The target was a Sel1 repeat family protein.

Target sequence: MDELENLATNGNIGAEYCLAVAYHEGKSVSRDRAEAVKWYLRAGQKGHLEAQYWLCIIYREGIGVESNALESLYWCRRAAKKKHPKALYALGQWYYGGYDRNMHTDYLSAYVWFSRAVIAGEVGAQDMIDLLEEQMTDLQVLEAKKIMERNLP

Starting nanobody, numbered sequentially rather than by an antibody scheme: QVQLQESGGGLVQAGGSLRLSCAASRSIDSIEAMNWYRQPPGMQRELVATIFNNGNINYADSVKGRFTISRDRARNTVYLQMNSLKPEDTGVYYCNAVRFVGPGGRPARYWGQGTQVTVSS

Backbone model:
Amino acid sequence: MDELENLATNGNIGAEYCLAVAYHEGKSVSRDRAEAVKWYLRAGQKGHLEAQYWLCIIYREGIGVESNALESLYWCRRAAKKKHPKALYALGQWYYGGYDRNMHTDYLSAYVWFSRAVIAGEVGAQDMIDLLEEQMTDLQVLEAKKIMERNLP
Amino acid sequence: QVQLQESGGGLVQAGGSLRLSCAASRSIDSIEAMNWYRQPPGMQRELVATIFNNGNINYADSVKGRFTISRDRARNTVYLQMNSLKPEDTGVYYCNAVRFVGPGGRPARYWGQGTQVTVSS
């Protein structure tokens, strides 16, 4: 613990993330989710991929901070840009709906982000594709597939 | 785990109306989407209507303008008001809930037992 704290204080990105997890779970320290957010932010701002994913979830669920859709989406997009499978999935969930009253369901965006999650290996993402194909019109599904075809390497 | 119970089905003349209810065993505030499906005789189950947690609503083209999905959060109940019923609307109507469960929020789907709607000509 003391060595971890020293490394994190000195800016070691991996240590910042590990310290964030320790406070988040109460592992070797008393659980302190507000302190965890501080260390996740330091790691995430430096590009730590898993920290960016957790910041997405943290701001979505209000874990140790007040929930904030804009902050959650910001961190989700950064992790998703690096192809983090769970962040791609989380963006799909954001567009599927239910997390912000001012955010309308966007079937096309949800389909695209879940499809990218499938490509990145997030196994549960195919279940969402199957569900969306039931909920979308045939024209909407066709359009979403065309968007994926244009954007695939 | 979500248990769903449909009611309100029955026999009705063409042009008539029915209101289906779906009571959920869990607060519908914790459910991402509530759906109505129907299965016509000898055919595959098809989506009729969806209400998302945020209040957004989608309808199948075949029922737009005739059916209305709504909810009562206090009673944990979703409704399907079906007006101007046609023989083609005959089938078993199922309530379905989509919930994101566990880390990462995998979709879990829960189905009611169904309620028969028969529209006579």
């Amino acid at each position: 613990m003391d060595e971890l704290e020293n490394l994190a204080t000195n800016g070691n990105i991996g240590a910042e993330y590990c310290l964030a997890v320790a406070y988040h779970e109460g592992k070797s320290v008393s659980r302190d989710r507000a302190e965890a957010v501080k260390w996740y932010l330091r790691a995430g701002q430096k590009g730590h991929l898993e920290a960016q994913y957790w910041l997405c979830i943290i701001y979505r669920e209000g874990i140790g901070v007040e929930s904030n859709a804009l902050e959650s989406l910001y961190w989700c997009r950064r992790a998703a840009k690096k192809k983090h499978p769970k962040a791609l999935y989380a963006l799909g969930q954001w567009y599927y709906g239910g997390y912000d009253r001012n955010m309308h369901t966007d079937y096309l965006s949800a389909y695209v982000w879940f499809s990218r999650a499938v490509i990145a290996g997030e196994v549960g993402a195919q279940d969402m594709i199957d569900l969306l194909e039931e909920q979308m019109t045939d024209l909407q599904v066709l359009e979403a597939k065309k968007i994926m075809e244009r954007n695939l390497p | 785990q979500v248990q769903l119970q449909e009611s309100g089905g029955g026999l009705v003349q063409a042009g008539g109306s029915l209101r289906l209810s779906c009571a959920a065993s869990r607060s519908i505030d914790s459910i991402e989407a509530m759906n109505w499906y129907r299965q016509p005789p000898g055919m595959q189950r098809e989506l009729v209507a969806t209400i998302f947690n945020n209040g957004n609503i989608n309808y199948a083209d075949s029922v737009k303008g005739r059916f209305t999905i709504s909810r009562d959060r206090a009673r944990n109940t979703v409704y399907l008001q079906m007006n101007s019923l046609k023989p083609e609307d005959t089938g078993v109507y199922y309530c379905n809930a989509v919930r994101f469960v566990g880390p990462g929020g995998r979709p879990a789907r829960y189905w009611g037992q169904g309620t028969q709607v028969t529209v006579s000509s």

All structures and outcomes here come from computed predictions, not from measurements.

## Round 1: G105F

The takeaway for G105F was that predicted binding deteriorated sharply. In the binder's CDR3, G105 had hydrogen-bonded through its backbone to target Y89 and Q93. Phenylalanine kept both bonds and added packing against target I57, R60 and E61. Elsewhere, binder N56 met target T105, while binder R73 came close to target R101. Those like charges may have repelled, but the contacts did not clearly explain so large a loss.

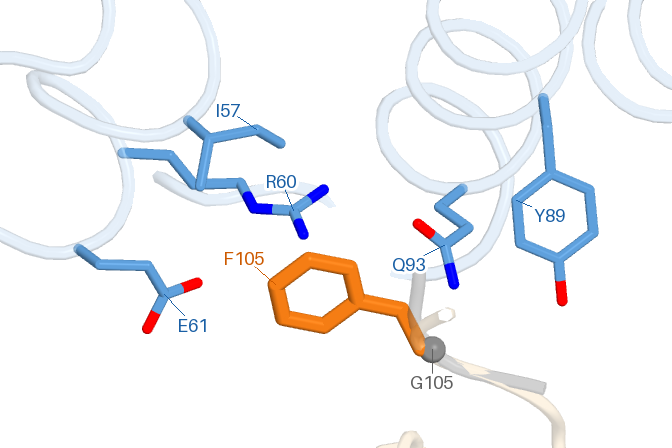
G105F, with the old residue in gray, the new one in orange, and target I57, R60, E61, Y89 and Q93 in blue. Here and below, any dashes link polar atoms that lie close in one sampled model; the text counts only contacts that most of the models share.

## Round 2: G105N

Following G105N, the binder was predicted to bind more weakly. The backbone bonds to target Y89 and Q93 survived, and binder R106 gained contact with target V123, so the contacts offered no evident cause.

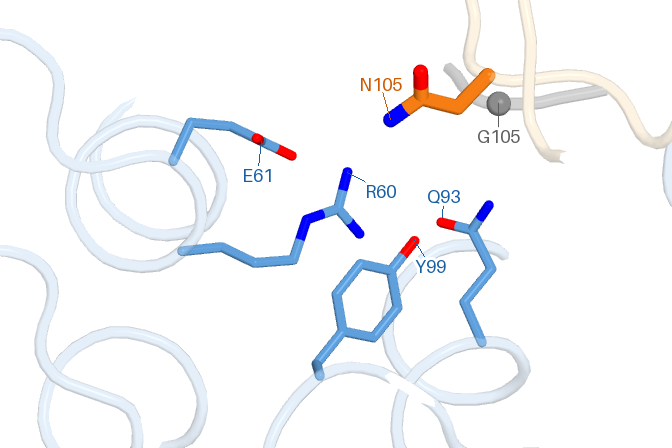
G105N beside target R60, E61, Q93 and Y99.

## Round 3: R109F

For the R109F variant, predicted affinity fell relative to the running best. The CDR3 arginine had lain against target L131 and formed a salt bridge with target E134. Phenylalanine gave up both to rest on target D127, which lost its contacts with binder R106 and P107. Arginine probably suited this spot because it offered both a nonpolar stem and a charged tip.

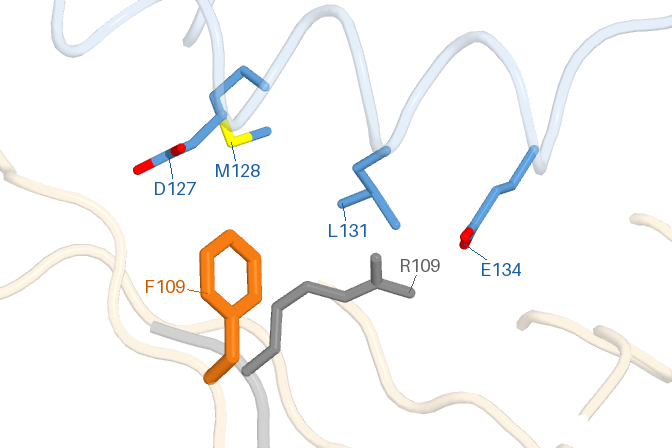
R109F with target D127, M128, L131 and E134.

## Round 4: N53S

On this prediction, N53S made binding essentially no different. In CDR2, N53 had only grazed target G98, whereas serine hydrogen-bonded to its backbone. The salt bridge between binder R106 and target D127 disappeared, perhaps offsetting that gain. The change was not kept.

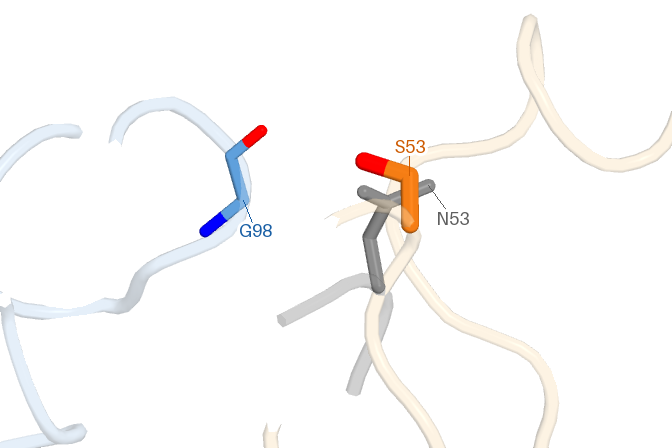
N53S next to target G98.

## Round 5: G105L

The takeaway for G105L was a steep deterioration in predicted binding. Glycine had made backbone bonds to target Y89 and Q93, but the leucine variant could not be placed reliably on the target, leaving no new contacts to interpret.

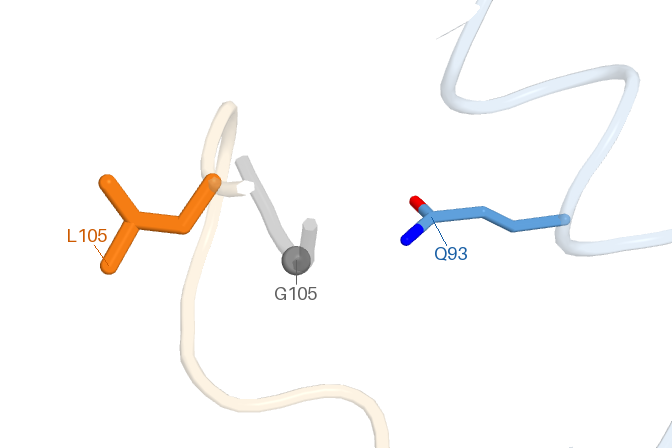
G105L laid onto the earlier design's pose, with target Q93.

## Round 6: N58K

Following N58K, modelled binding was weaker. The CDR2 asparagine had hydrogen-bonded to target Y107, while lysine merely leaned against it. Binder N54 and N56 picked up contacts with target T105, but binder R106 lost its salt bridge to target D127. The new contacts apparently did not make up for the missing polar ones, and the starting design remained the running best.

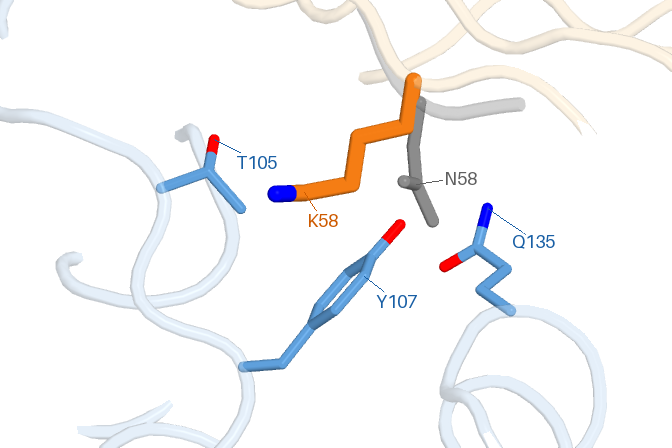
N58K among target T105, Y107 and Q135.

## Round 7: E32N

For the E32N variant, predicted affinity rose, making it the new running best. In CDR1, E32 had made no consistent contact with the target, and asparagine only brushed the target loop at G97, G98 and Y99. With so little new contact, the benefit may have come from removing a charge that had no partner, since a neutral amide is easier to shield from water than a carboxylate.

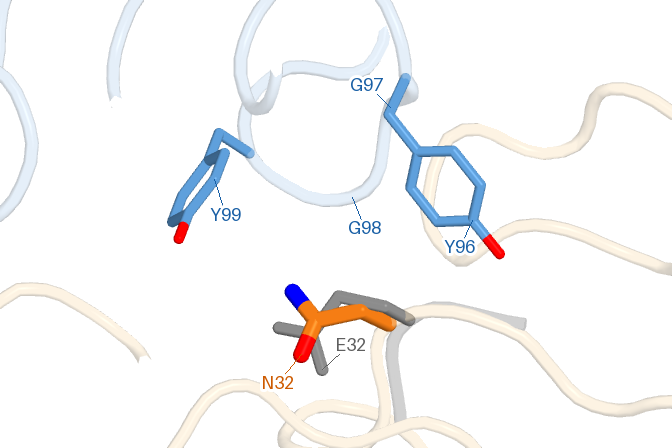
E32N alongside target Y96, G97, G98 and Y99.

## Round 8: R106Y

On this prediction, adding R106Y to the E32N design made binding weaker. The CDR3 arginine had sat against target V123 and G124 and paired with target D127. Tyrosine kept none of this and made only glancing contact with target Y89. Binder R109 gained packing on target L131, but the lost charge pair and loop contacts probably mattered more.

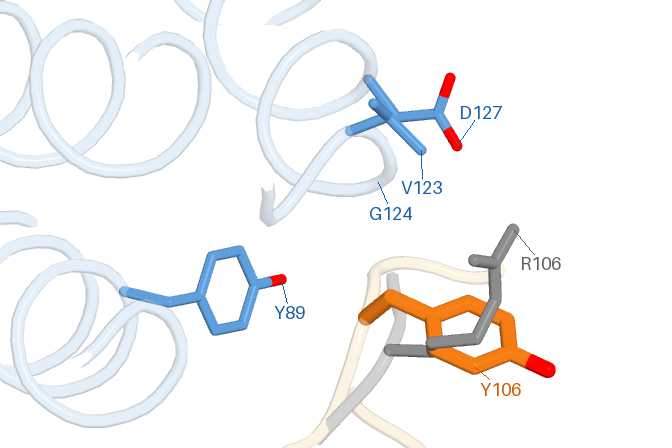
R106Y with target Y89, V123, G124 and D127.

## Round 9: G105F

The takeaway for G105F, now made alongside E32N, was that predicted binding improved. Glycine's backbone bond to target Y89 gave way to light contact between phenylalanine and target V123 and G124, while binder P103 settled against target K86. The gain may therefore have come from a repositioned CDR3 more than from the ring's own contacts.

The same change had fared badly in round 1, where the ring faced a different patch, and the two variants differed only by E32N. E32N/G105F became the running best.

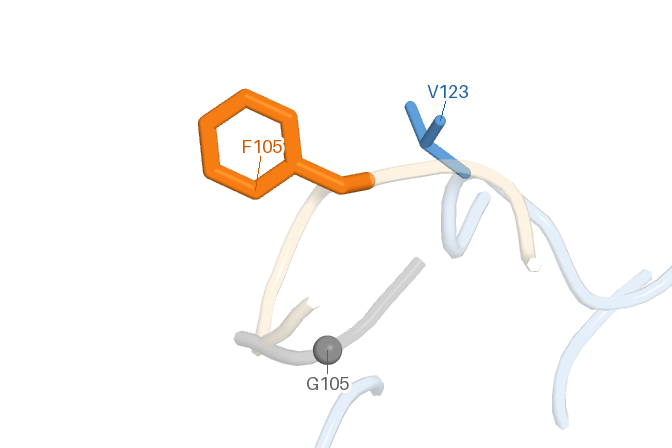
G105F near target V123, with the old binder laid onto the new pose.

## Round 10: F52V

Following F52V, the binder was predicted to bind far more weakly. The CDR2 phenylalanine had covered target Y96, G97 and G98, of which valine reached only Y96. Binder N54 and N56 lost contacts with target G98 and D100, and binder Y37 lost its bond to target Q135. New contacts from binder A33, L47 and T50 did not compensate. Glycines leave their backbone exposed, and a broad ring probably covered that surface better than a short, branched side chain.

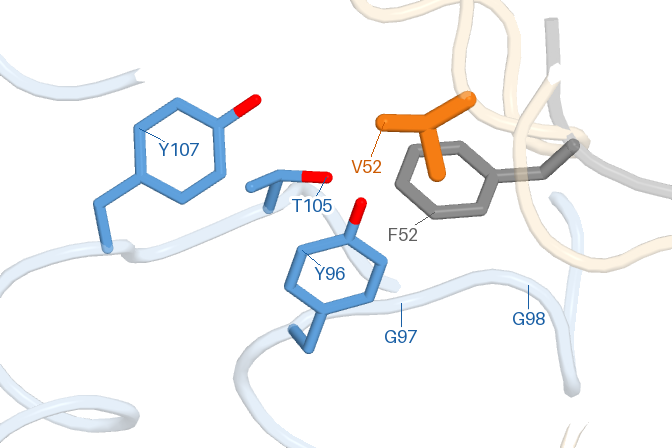
F52V with target Y96, G97, G98, T105 and Y107.

## Round 11: N35R

For the N35R variant, computed affinity fell far below that of the running best. In CDR1, N35 had hydrogen-bonded to target Q135. Arginine formed a salt bridge with target E134 instead, and framework Y37 on the binder also lost its bond to target Q135. The new charge pair was apparently a poor trade for two hydrogen bonds to that helix.

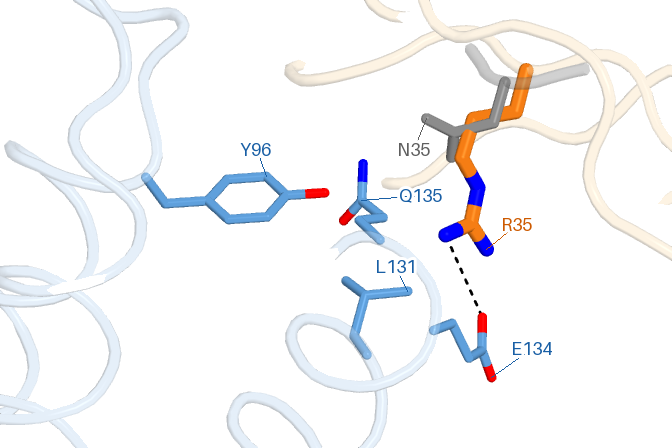
N35R beside target Y96, L131, E134 and Q135.

## Round 12: R106N

On this prediction, R106N made binding much weaker. Asparagine still touched target D127, but a neutral hydrogen bond replaced the salt bridge, and binder P107 slipped off target G124. Together with R106Y, this suggested that arginine's charge and reach were useful. The bridge alone may not explain the loss, since it had vanished in round 4 at no net cost.

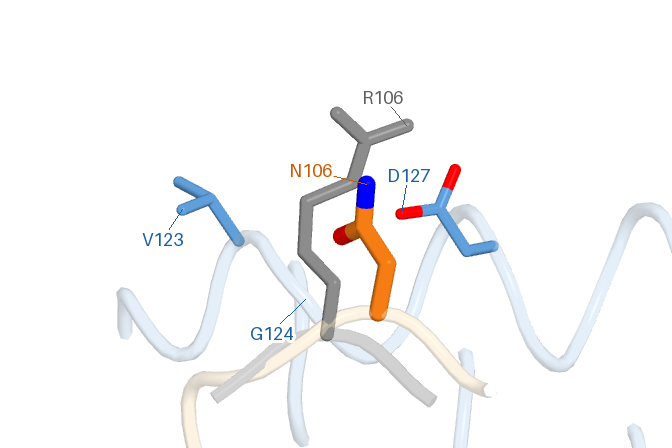
R106N with target V123, G124 and D127.

## Round 13: N54D

The takeaway for N54D was that modelled binding deteriorated greatly. The CDR2 asparagine had rested on target G98, while aspartate only skimmed target D100, R101, M103, H104 and T105. Binder F52 gained contact with target T105, but binder Y37, P103 and P107 each lost an interaction. Because the two side chains are similar in shape, the added negative charge near target D100 was a plausible cause.

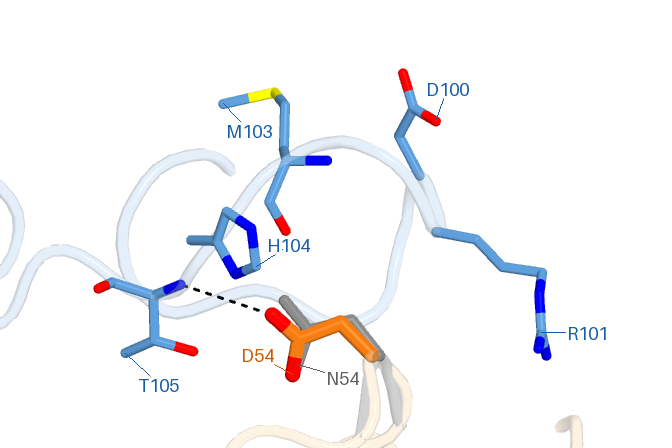
N54D with target D100, R101, M103, H104 and T105, the old binder laid onto the new pose.

## Round 14: V98D

Following V98D, expected binding was far weaker. This CDR3 valine had made hydrophobic contact with target L131. Aspartate scarcely reached target Y96 and L131, and binder P107 lost contact with target G124. Placing an unpaired charge against a nonpolar surface probably carried a heavy penalty.

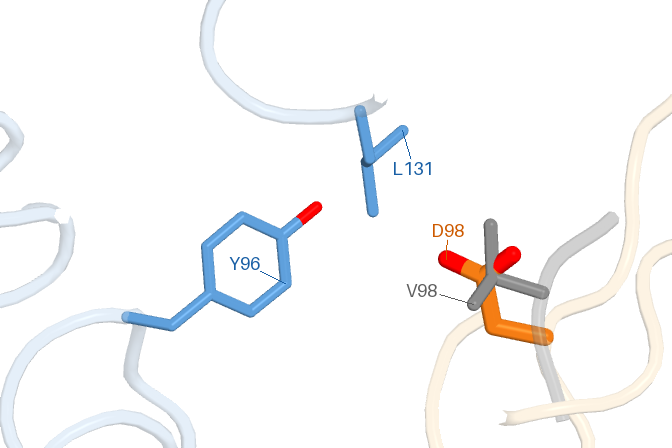
V98D near target Y96 and L131.

## Round 15: P103A

For the P103A variant, predicted affinity fell. The CDR3 proline had packed against target K86, and alanine touched both that residue and target Y89. However, binder F100 lost its packing on target Q93, as did binder P107 on target G124. Proline's rigidity may have helped hold the rest of the loop in place.

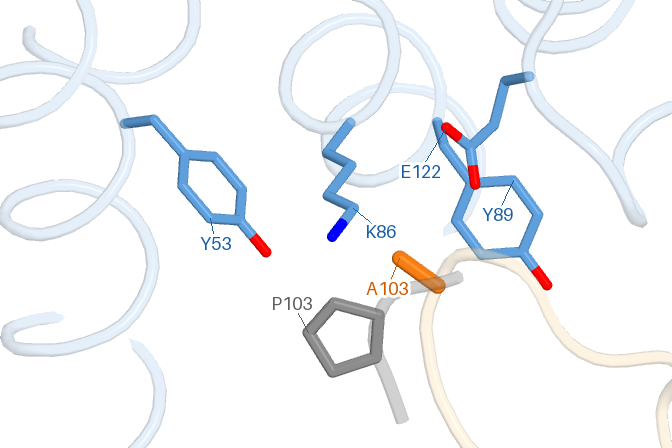
P103A among target Y53, K86, Y89 and E122.

## Round 16: F52Y

On this prediction, F52Y made binding much weaker. Tyrosine preserved the ring's packing on target Y96, G97 and G98 and added hydrogen bonds to target T105 and the Y96 backbone. Only the contact between binder P107 and target G124 was lost. Burying the hydroxyl may have been costly, but the contacts did not account for the size of the drop.

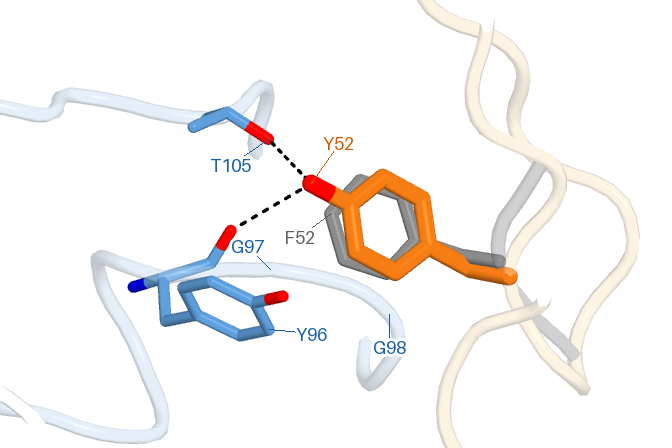
F52Y with target Y96, G97, G98 and T105.

## Round 17: F52N

The takeaway for F52N was a large loss of predicted binding. Asparagine exchanged the ring's packing for hydrogen bonds to target T105 and the Y96 backbone. Binder P103 gained contact with target Y89, but binder Y37, N56 and P107 lost interactions. Taken together, the valine, tyrosine and asparagine variants suggested that this site preferred a large, wholly nonpolar side chain.

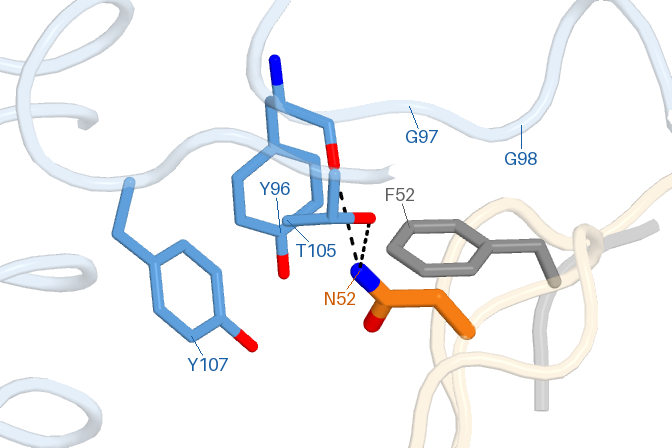
F52N beside target Y96, G97, G98, T105 and Y107.

## Round 18: N58F

Following N58F, the binder was predicted to bind far more weakly. Phenylalanine lay against target Y107 without asparagine's hydrogen bond, and binder Y37 lost its bond to target Q135. As with lysine, packing seemed unable to stand in for the polar contact.

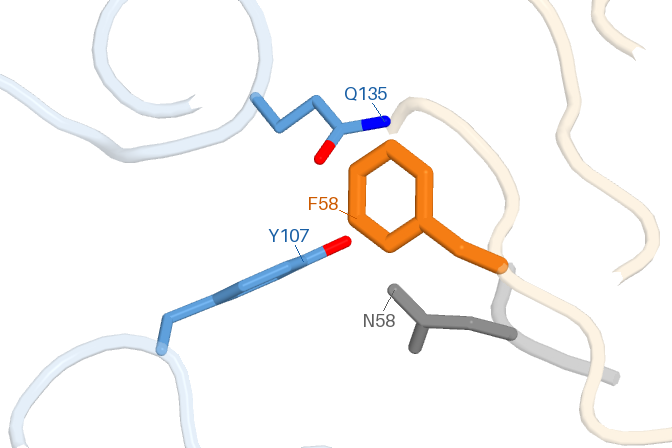
N58F with target Y107 and Q135.

## The final design and what the target wanted

The best design was E32N/G105F, predicted to bind far better than the start, with a confidently modelled interface.

Final sequence: QVQLQESGGGLVQAGGSLRLSCAASRSIDSINAMNWYRQPPGMQRELVATIFNNGNINYADSVKGRFTISRDRARNTVYLQMNSLKPEDTGVYYCNAVRFVGPGFRPARYWGQGTQVTVSS

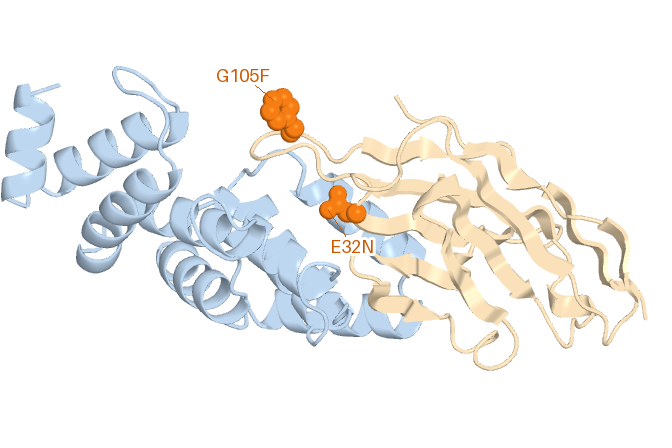
The whole final complex, with the target in pale blue, the binder in pale orange, and the E32N/G105F side chains as orange spheres.

The predictions favored nonpolar contacts from binder F52 across target Y96 to G98, and from binder V98 on target L131. Binder F100 and P107, both touching target M128, extended this packing but were never varied. Around these, the favored binder residues were small neutral amides: N32 and N54 near target G98, N58 bonded to target Y107, and N35 sharing target Q135 with binder Y37. Arginines at binder positions 106 and 109 matched target D127 and E134. Elsewhere in CDR3, proline was preferred to alanine at 103, and phenylalanine at 105 helped only once E32N was present.

The predictions disfavored acidic residues at binder positions 32, 54 and 98, longer or bulkier side chains at 35 and 58, smaller or more polar ones at 52, and the loss of either arginine. An added hydrogen bond or salt bridge was not a reliable sign of improvement, particularly when existing contacts were lost elsewhere.